Student: Which surface of the target does this nanobody cover? The target is a zinc finger Ogr/Delta-type domain-containing protein from the Bacteroidota/Chlorobiota group.

Target sequence: MEKLKCKYCGAILDTVLLPPENDWGVEYLMVCMNNECSYYVKGWDWMLEKYNVKASYRYKVNTFHGDDGPLSIRSPLDYTGWVVKKFNEKEGG

Starting nanobody: QVQLQESGGGLVQPGGSLRLSCAASGRISSDYFSSWFRQAPGKEREFVAVAMDDYGPPFYADSVQGRFTVSRDDAKNTVYLQMNSLKPEDTAVYYCAIAEHLDFYGDQMYWGQGTQVTVSA

Structure prediction before any mutation:
């Protein structure tokens, strides 16, 4: 199986389920959940330095709309409870 | 290369509302942050609000949380700041700023000229 990869770190993107009434109007986003991803790591410094906000963002792909960009977060734990977990799934990549 | 022009500032009584607009001209990449800052006389410029895209939740300075709402309309290349329940402490020049997030080359930050907001009885 082929998997989408983060354009910044190469990690396989996770499927993150969204609440039914989310603002994107889609069931899920594909999100880089790698805590070592440079986009995510630099985001903490960027948000603090430019905006005085303790926050960051992860790389996301919206496969329904065909675009990508930042997904804002306030903690490394944001969205971790909404990641689809698949046991015994063979990795594509 | 991006030019920003703010409008909507003025004189308003405490408790009043104003809506600031920031029209952008020039090419803006799809991966950009839209923000508002303000500077009161004798003080450093301070962060007010930032929106990362059309859909995700914005971030606000603690002093304006619950009273100000930032939004953007990519189709019109326009950033808005709705200011409600204004206080004399909100008196400042308000600046629109757009940052293009460039992973490898540093970030580009574009600033408007500012619009005066004065809150007094």
């Amino acid at each position: 199986m082929e998997k989408l990869k983060c354009k910044y770190c190469g990690a396989i993107l996770d499927t993150v389920l969204l609440p039914p009434e989310n603002d994107w109007g889609v069931e899920y986003l594909m999100v880089c959940m790698n805590n070592e991803c440079s986009y995510y790591v630099k985001g903490w410094d960027w948000m603090l330095e430019k905006y005085n906000v303790k926050a960051s963002y992860r790389y996301k792909v919206n496969t329904f709309h065909g675009d990508d960009g930042p997904l804002s977060i306030r903690s490394p734990l944001d969205y971790t409870g909404w990641v689809v977990k698949k046991f015994n799934e063979k990795e594509g990549g | 290369q991006v030019q920003l022009q703010e409008s909507g500032g003025g004189l308003v009584q405490p408790g009043g509302s104003l809506r600031l607009s920031c029209a952008a001209s020039g090419r803006i990449s799809s991966d950009y942050f839209s923000s508002w800052f303000r500077q009161a006389p004798g003080k450093e410029r301070e962060f007010v609000a930032v929106a990362m895209d059309d859909y995700g939740p914005p971030f606000y300075a603690d002093s304006v949380q619950g009273r100000f709402t930032v939004s953007r309309d990519d189709a019109k290349n326009t950033v808005y700041l709705q200011m409600n329940s204004l206080k004399p402490e909100d008196t400042a020049v308000y600046y629109c700023a757009i940052a293009e997030h460039l992973d490898f080359y540093g970030d580009q930050m574009y600033w408007g000229q500012g619009t005066q907001v004065t809150v007094s009885a």

Tutor: It covers a helical patch bearing Trp46, Met47 and Tyr51, and strands bearing Tyr57, Pro70 and Ser72. Numbering is sequential along each chain, not by antibody convention. Every structure and binding outcome here is computed, not measured.

Student: Design 1 makes substitutions F33Q, V50F, P58W and D103T. Binder Phe33 lies on that helical patch, Val50 meets target Tyr51, Pro58 grazes target Arg74, and Asp103 has no steady partner.

Tutor: It ranks far worse, so the start remains the incumbent, our best so far. No reliable pose emerges. Losing Phe33's ring or crowding target Tyr51 could be responsible.

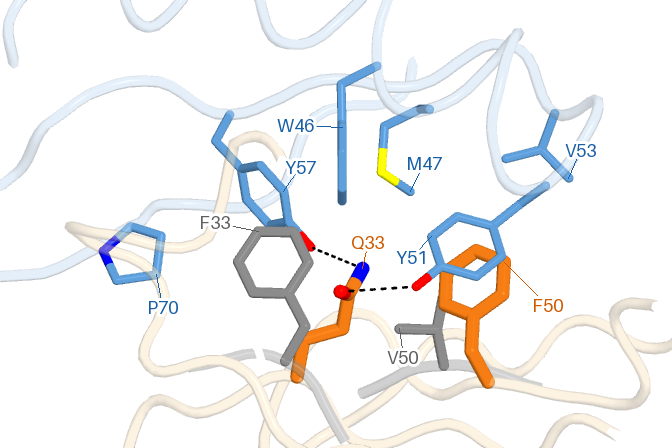
F33Q and V50F near target Trp46, Met47, Tyr51 and Tyr57, with old side chains gray, new ones orange and target residues blue. These views use one predicted model apiece and draw its polar contacts as dashes; the discussion ignores those that don't recur across predictions.

Student: Design 2 tries S30I, D54G and F104P, all at positions without steady contacts.

Tutor: Together they are predicted to be beneficial and carry forward. In a shifted pose, binder Ile30 and Gly54's backbone engage target Asp23, while Pro104 meets target Tyr39 and Lys42. Binder Asp31 gains a hydrogen bond to target Trp24 and a salt bridge to Lys60, though near the target's like-charged Asp67. These new footholds may explain the gain.

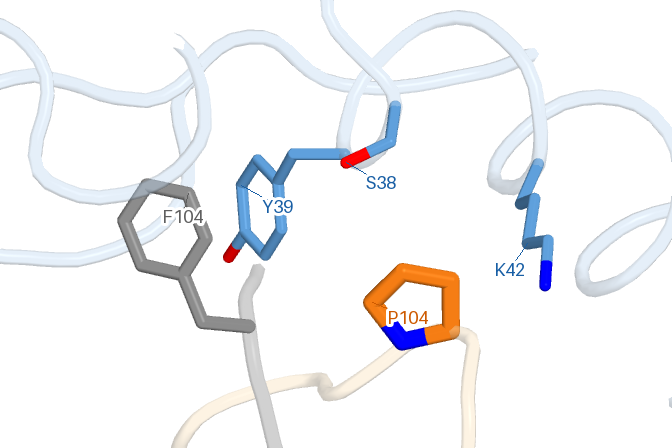
F104P near target Ser38, Tyr39 and Lys42, with the old binder overlaid on the new pose.

Student: Design 3 has D31Y, F33Y and Y105H. Binder Asp31 holds that bridge, Phe33 touches target Met47, Tyr57 and Ser72, and Tyr105 meets target Ser38 and Lys42.

Tutor: It is a poorer predicted binder. The replacements hydrogen-bond to target Asp67, Ser72 and Lys42 respectively, which perhaps cannot repay the lost salt bridge.

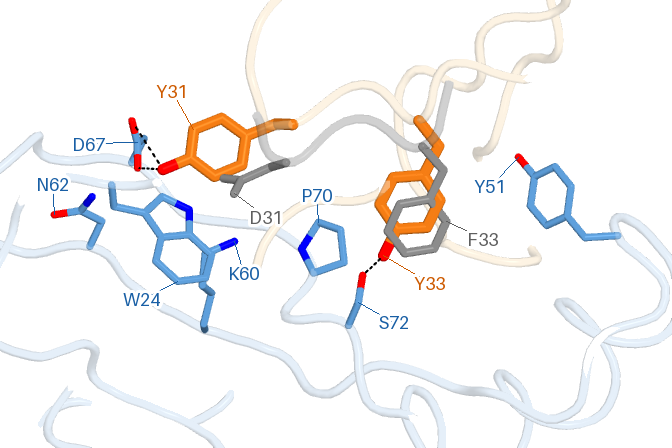
F33Y and D31Y near target Trp24, Lys60, Asp67 and Ser72.

Student: Design 4 combines D31E, Y55W, P57E and P104V. The old residues contact target Trp24 and Lys60; Pro19; Arg74; and Tyr39 and Lys42, respectively.

Tutor: Binding is predicted to weaken greatly. Binder Trp55 spreads over target Pro19, Trp24 and Tyr79, but the other replacements only skim the surface. Glu31 keeps the charge yet loses the bridge, suggesting geometry matters too.

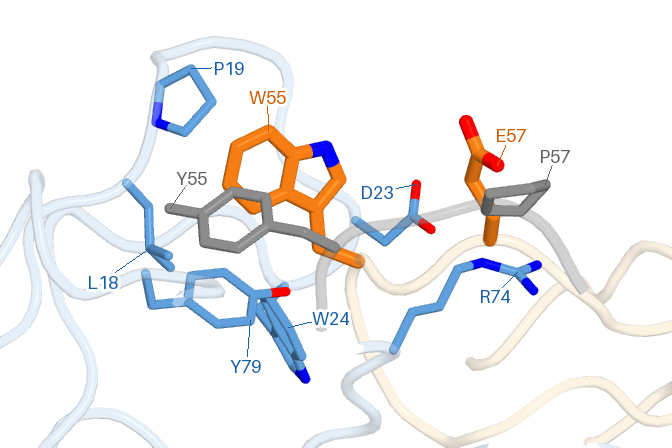
Y55W and P57E near target Pro19, Trp24, Arg74 and Tyr79, with the old binder overlaid on the new pose.

Student: Design 5 makes S35I and G54R. Binder Ser35 brushes target Tyr51, and Gly54's backbone bonds to target Asp23.

Tutor: It ranks far worse and cannot be placed reliably. Possibly the loop needs glycine's compactness or flexibility.

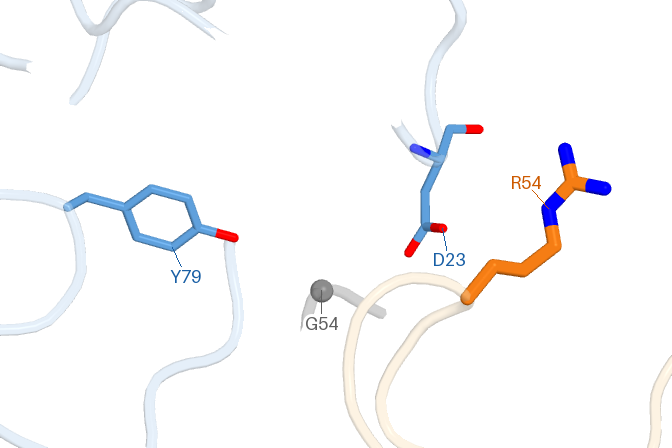
G54R near target Asp23 and Tyr79, with the variant overlaid on the earlier pose.

Student: Design 6 pairs V50F with M109Y. Binder Val50 rests on target Tyr51, and Met109 on target Trp46 and Lys50.

Tutor: The pair is predicted to be strongly deleterious, with no dependable pose. The rings may be too bulky beside the helix.

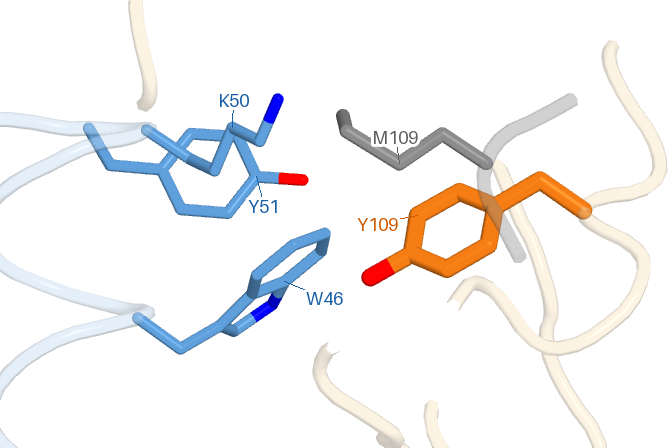
M109Y near target Trp46, Lys50 and Tyr51.

Student: What about design 7, with F33V, F59K and P104R? Binder Phe33 and Pro104 sit as before, and Phe59 covers target Val53, Ala55 and Arg74.

Tutor: It is a much poorer predicted binder. Val33 reaches only target Tyr51, Lys59 only target Val53, and Arg104 nothing steadily. Lost packing is a likely cause, and the added positive charges may suit target Arg74 and Lys42 badly.

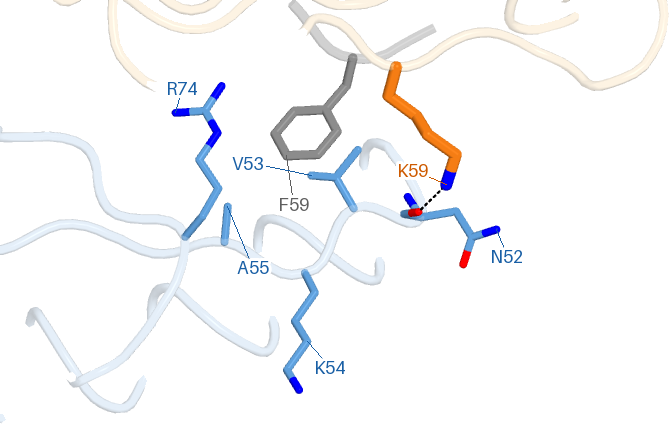
F59K near target Val53, Ala55 and Arg74.

Student: Design 8 makes D31Y and L102F. Binder Asp31 bridges to target Lys60, and Leu102 lies against target Trp46, Tyr57 and Pro70.

Tutor: It ranks worse. Tyr31 finds no steady partner, and Phe102 trades that packing for a backbone hydrogen bond to target Tyr8. Either loss could matter.

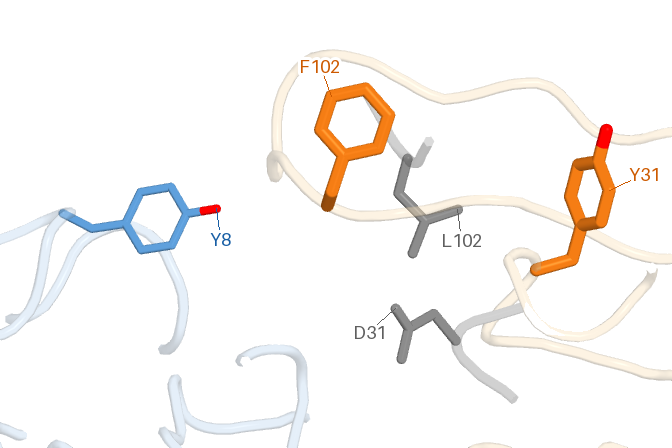
D31Y and L102F with target Tyr8, the old binder overlaid on the new pose.

Student: Design 9 uses F59I, L102S and M109Y. Binder Phe59 covers the patch around target Val53, while Leu102 and Met109 share target Trp46.

Tutor: This is predicted to weaken binding sharply. The pose moves and Ile59 contacts more of the target, but Ser102 and Tyr109 largely disengage and binder Asp31 loses its bridge. The losses apparently outweigh the local gain.

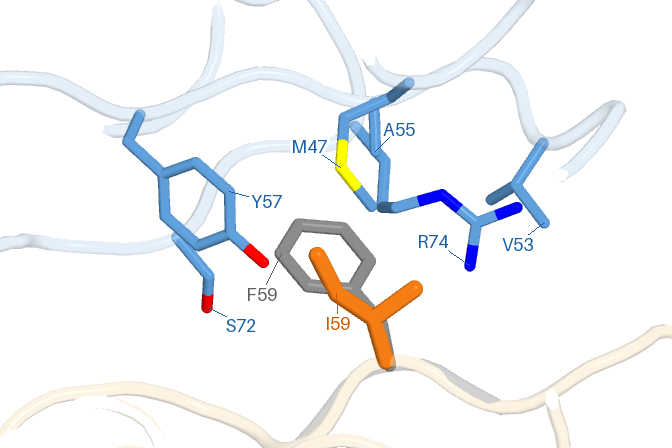
F59I near target Met47, Val53, Ala55 and Arg74, with the old binder overlaid on the new pose.

Student: Design 10 tries L102Y and P104W, where leucine touches target Trp46, Tyr57 and Pro70, and proline target Tyr39 and Lys42.

Tutor: They are predicted to be deleterious. Tyr102 makes no lasting contact, and Trp104 keeps only target Lys42. Their bulk may drive the accompanying pose shift, in which binder Asp53 replaces Asp31 at target Lys60.

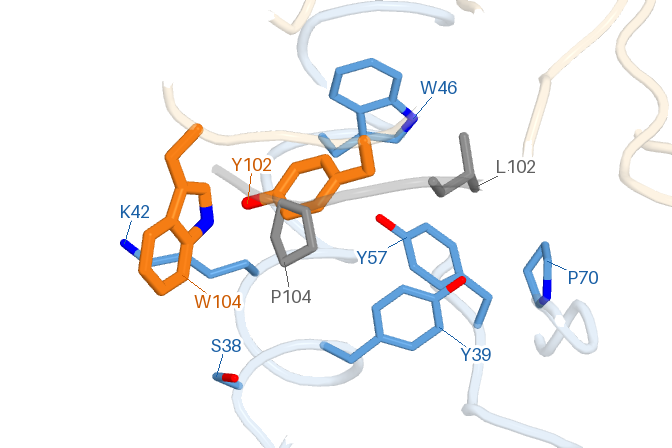
L102Y and P104W near target Tyr39, Lys42, Trp46 and Tyr57.

Student: Design 11 has V50Q, Y55E and P57V, at positions touching target Tyr51, Pro19 and Arg74 respectively.

Tutor: It ranks far below the incumbent. Without a trustworthy pose, the cost of putting polar groups against nonpolar partners is only a guess at why.

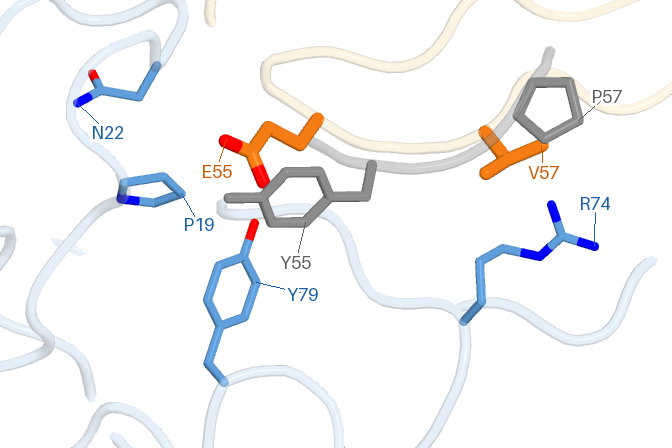
Y55E and P57V near target Pro19, Arg74 and Tyr79.

Student: And design 12, with S35R, G54V and Y55V? Binder Ser35 grazes target Tyr51, Gly54 bonds to target Asp23, and Tyr55 meets target Pro19.

Tutor: It is a far poorer predicted binder, of uncertain placement. As in design 5, positions 35 and 54 both grow, so crowding at either is plausible.

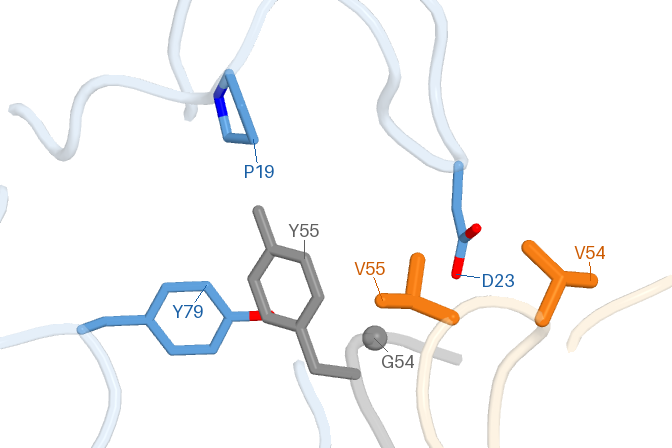
Y55V and G54V near target Pro19, Asp23 and Tyr79, with the variant overlaid on the earlier pose.

Student: Design 13 makes H101I and G106T. Neither old residue steadily touches the target in the incumbent.

Tutor: They are predicted to strengthen binding, giving a new incumbent. Ile101 nestles among target Tyr39, Trp46, Tyr57 and Pro70, while binder Leu102 leaves Trp46. Thr106 has no steady partner, so filling that hydrophobic patch is the likelier explanation, though neither substitution is tested alone.

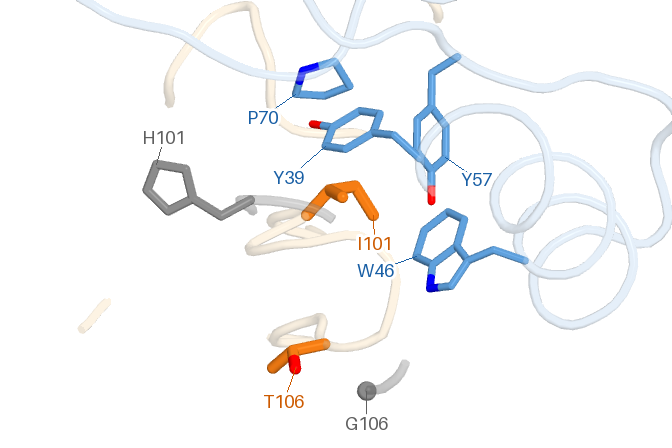
H101I and G106T with target Tyr39, Trp46, Tyr57 and Pro70.

Student: Design 14 combines M52L, D53N, Y55G and Y105G. The old residues touch target Met47 and Ser72; Trp24 and Ser72; Pro19 and Tyr79; and Lys42, respectively.

Tutor: It ranks better and becomes the incumbent. Leu52 keeps methionine's partners, and the glycines make only glancing contact. Asn53 hydrogen-bonds to target Ser72 and newly to target Pro70's backbone. Its amide can donate hydrogen bonds, unlike aspartate's carboxylate, which may suit this strand.

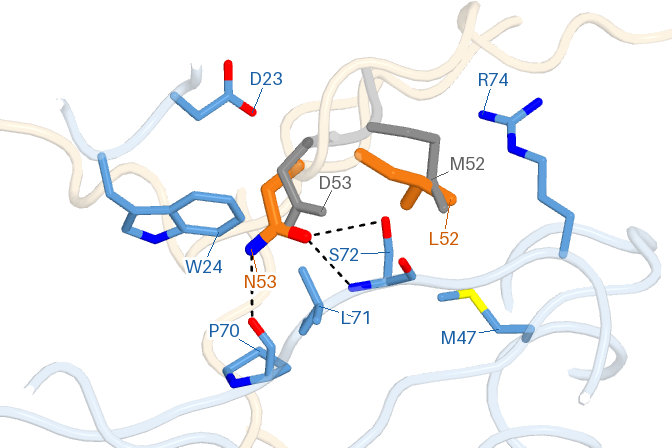
D53N and M52L near target Trp24, Met47, Pro70 and Ser72.

Student: Design 15 tries F33G and G56W. Binder Phe33 now spans target Trp46, Met47, Tyr57, Pro70 and Ser72, while Gly56 brushes target Arg74.

Tutor: The prediction is strongly deleterious. Trp56 gains packing around target Arg74 and Tyr79, but Gly33 offers only a backbone bond to target Tyr51. Peripheral contacts probably cannot replace the central ring.

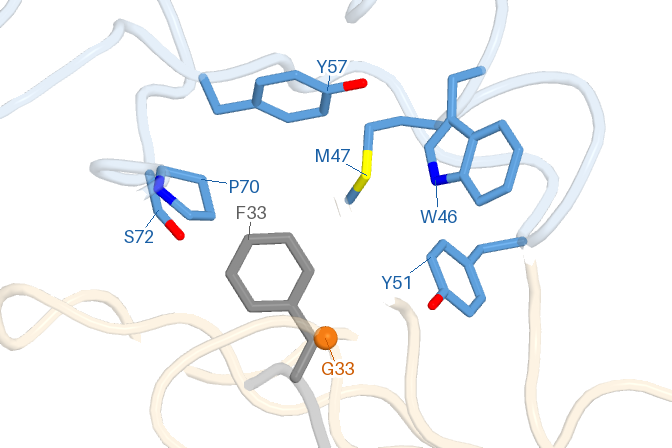
F33G near target Trp46, Met47, Tyr51 and Tyr57.

Student: Design 16 makes F33L, N53F, I101D and D107Y. Binder Phe33 and Ile101 share target Trp46, Tyr57 and Pro70, Asn53 bonds to the strand, and Asp107 engages target Trp46 and Lys50.

Tutor: It ranks far worse. Leu33 covers less, Phe53 keeps only a backbone bond, and Asp101 disengages. Tyr107 contacts target Trp46 and Tyr57 but forfeits the Lys50 salt bridge. Both hydrophobic and polar losses probably contribute.

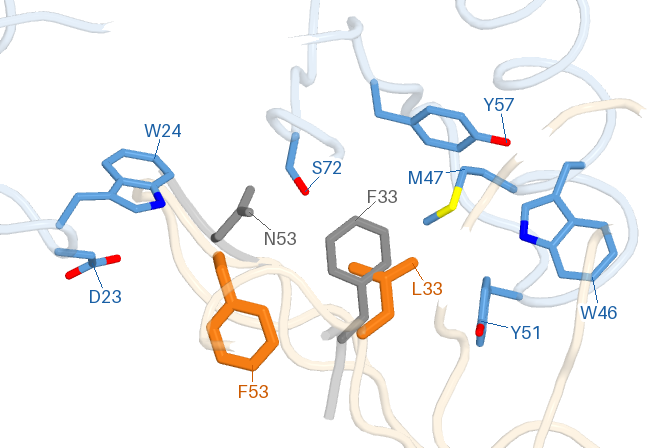
F33L and N53F near target Trp24, Met47, Tyr51 and Ser72.

Student: Which design is best overall?

Tutor: Design 14, a far better predicted binder than the start. It carries S30I, M52L, D53N, D54G, Y55G, H101I, F104P, Y105G and G106T.

Final sequence: QVQLQESGGGLVQPGGSLRLSCAASGRISIDYFSSWFRQAPGKEREFVAVALNGGGPPFYADSVQGRFTVSRDDAKNTVYLQMNSLKPEDTAVYYCAIAEILDPGTDQMYWGQGTQVTVSA

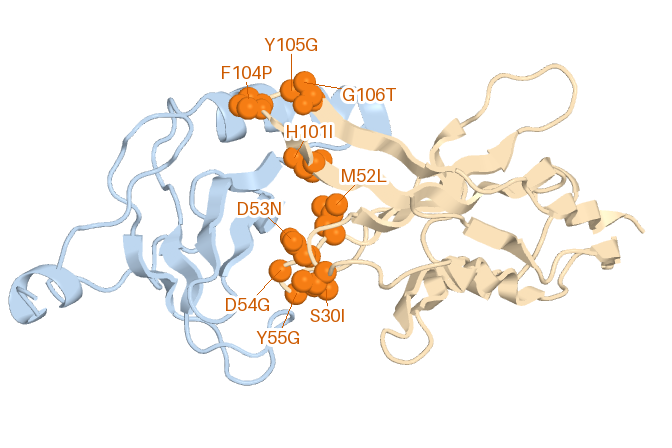
The final complex, with the target pale blue, the binder pale orange and side chains differing from the start as orange spheres.

Student: So what does this target want from a binder?

Tutor: The predictions favor a hydrophobic center: the binder's aromatic Phe33 and aliphatic Ile101 on target Trp46, Tyr57 and Pro70, with Leu52 on target Met47. Binder Phe37, Phe47 and Val50 surround target Tyr51, and Phe59 covers target Val53.

Around that, they favor binder Asp31 and Asp107 paired with target Lys60 and Lys50, an amide at binder position 53 for the strand, glycine at 54 and compact proline at 104. They disfavor replacing Phe33, enlarging binder positions 50, 54 or 104, and putting charges at 59 or 101. Because the substitutions come in groups, each single-position preference remains an inference.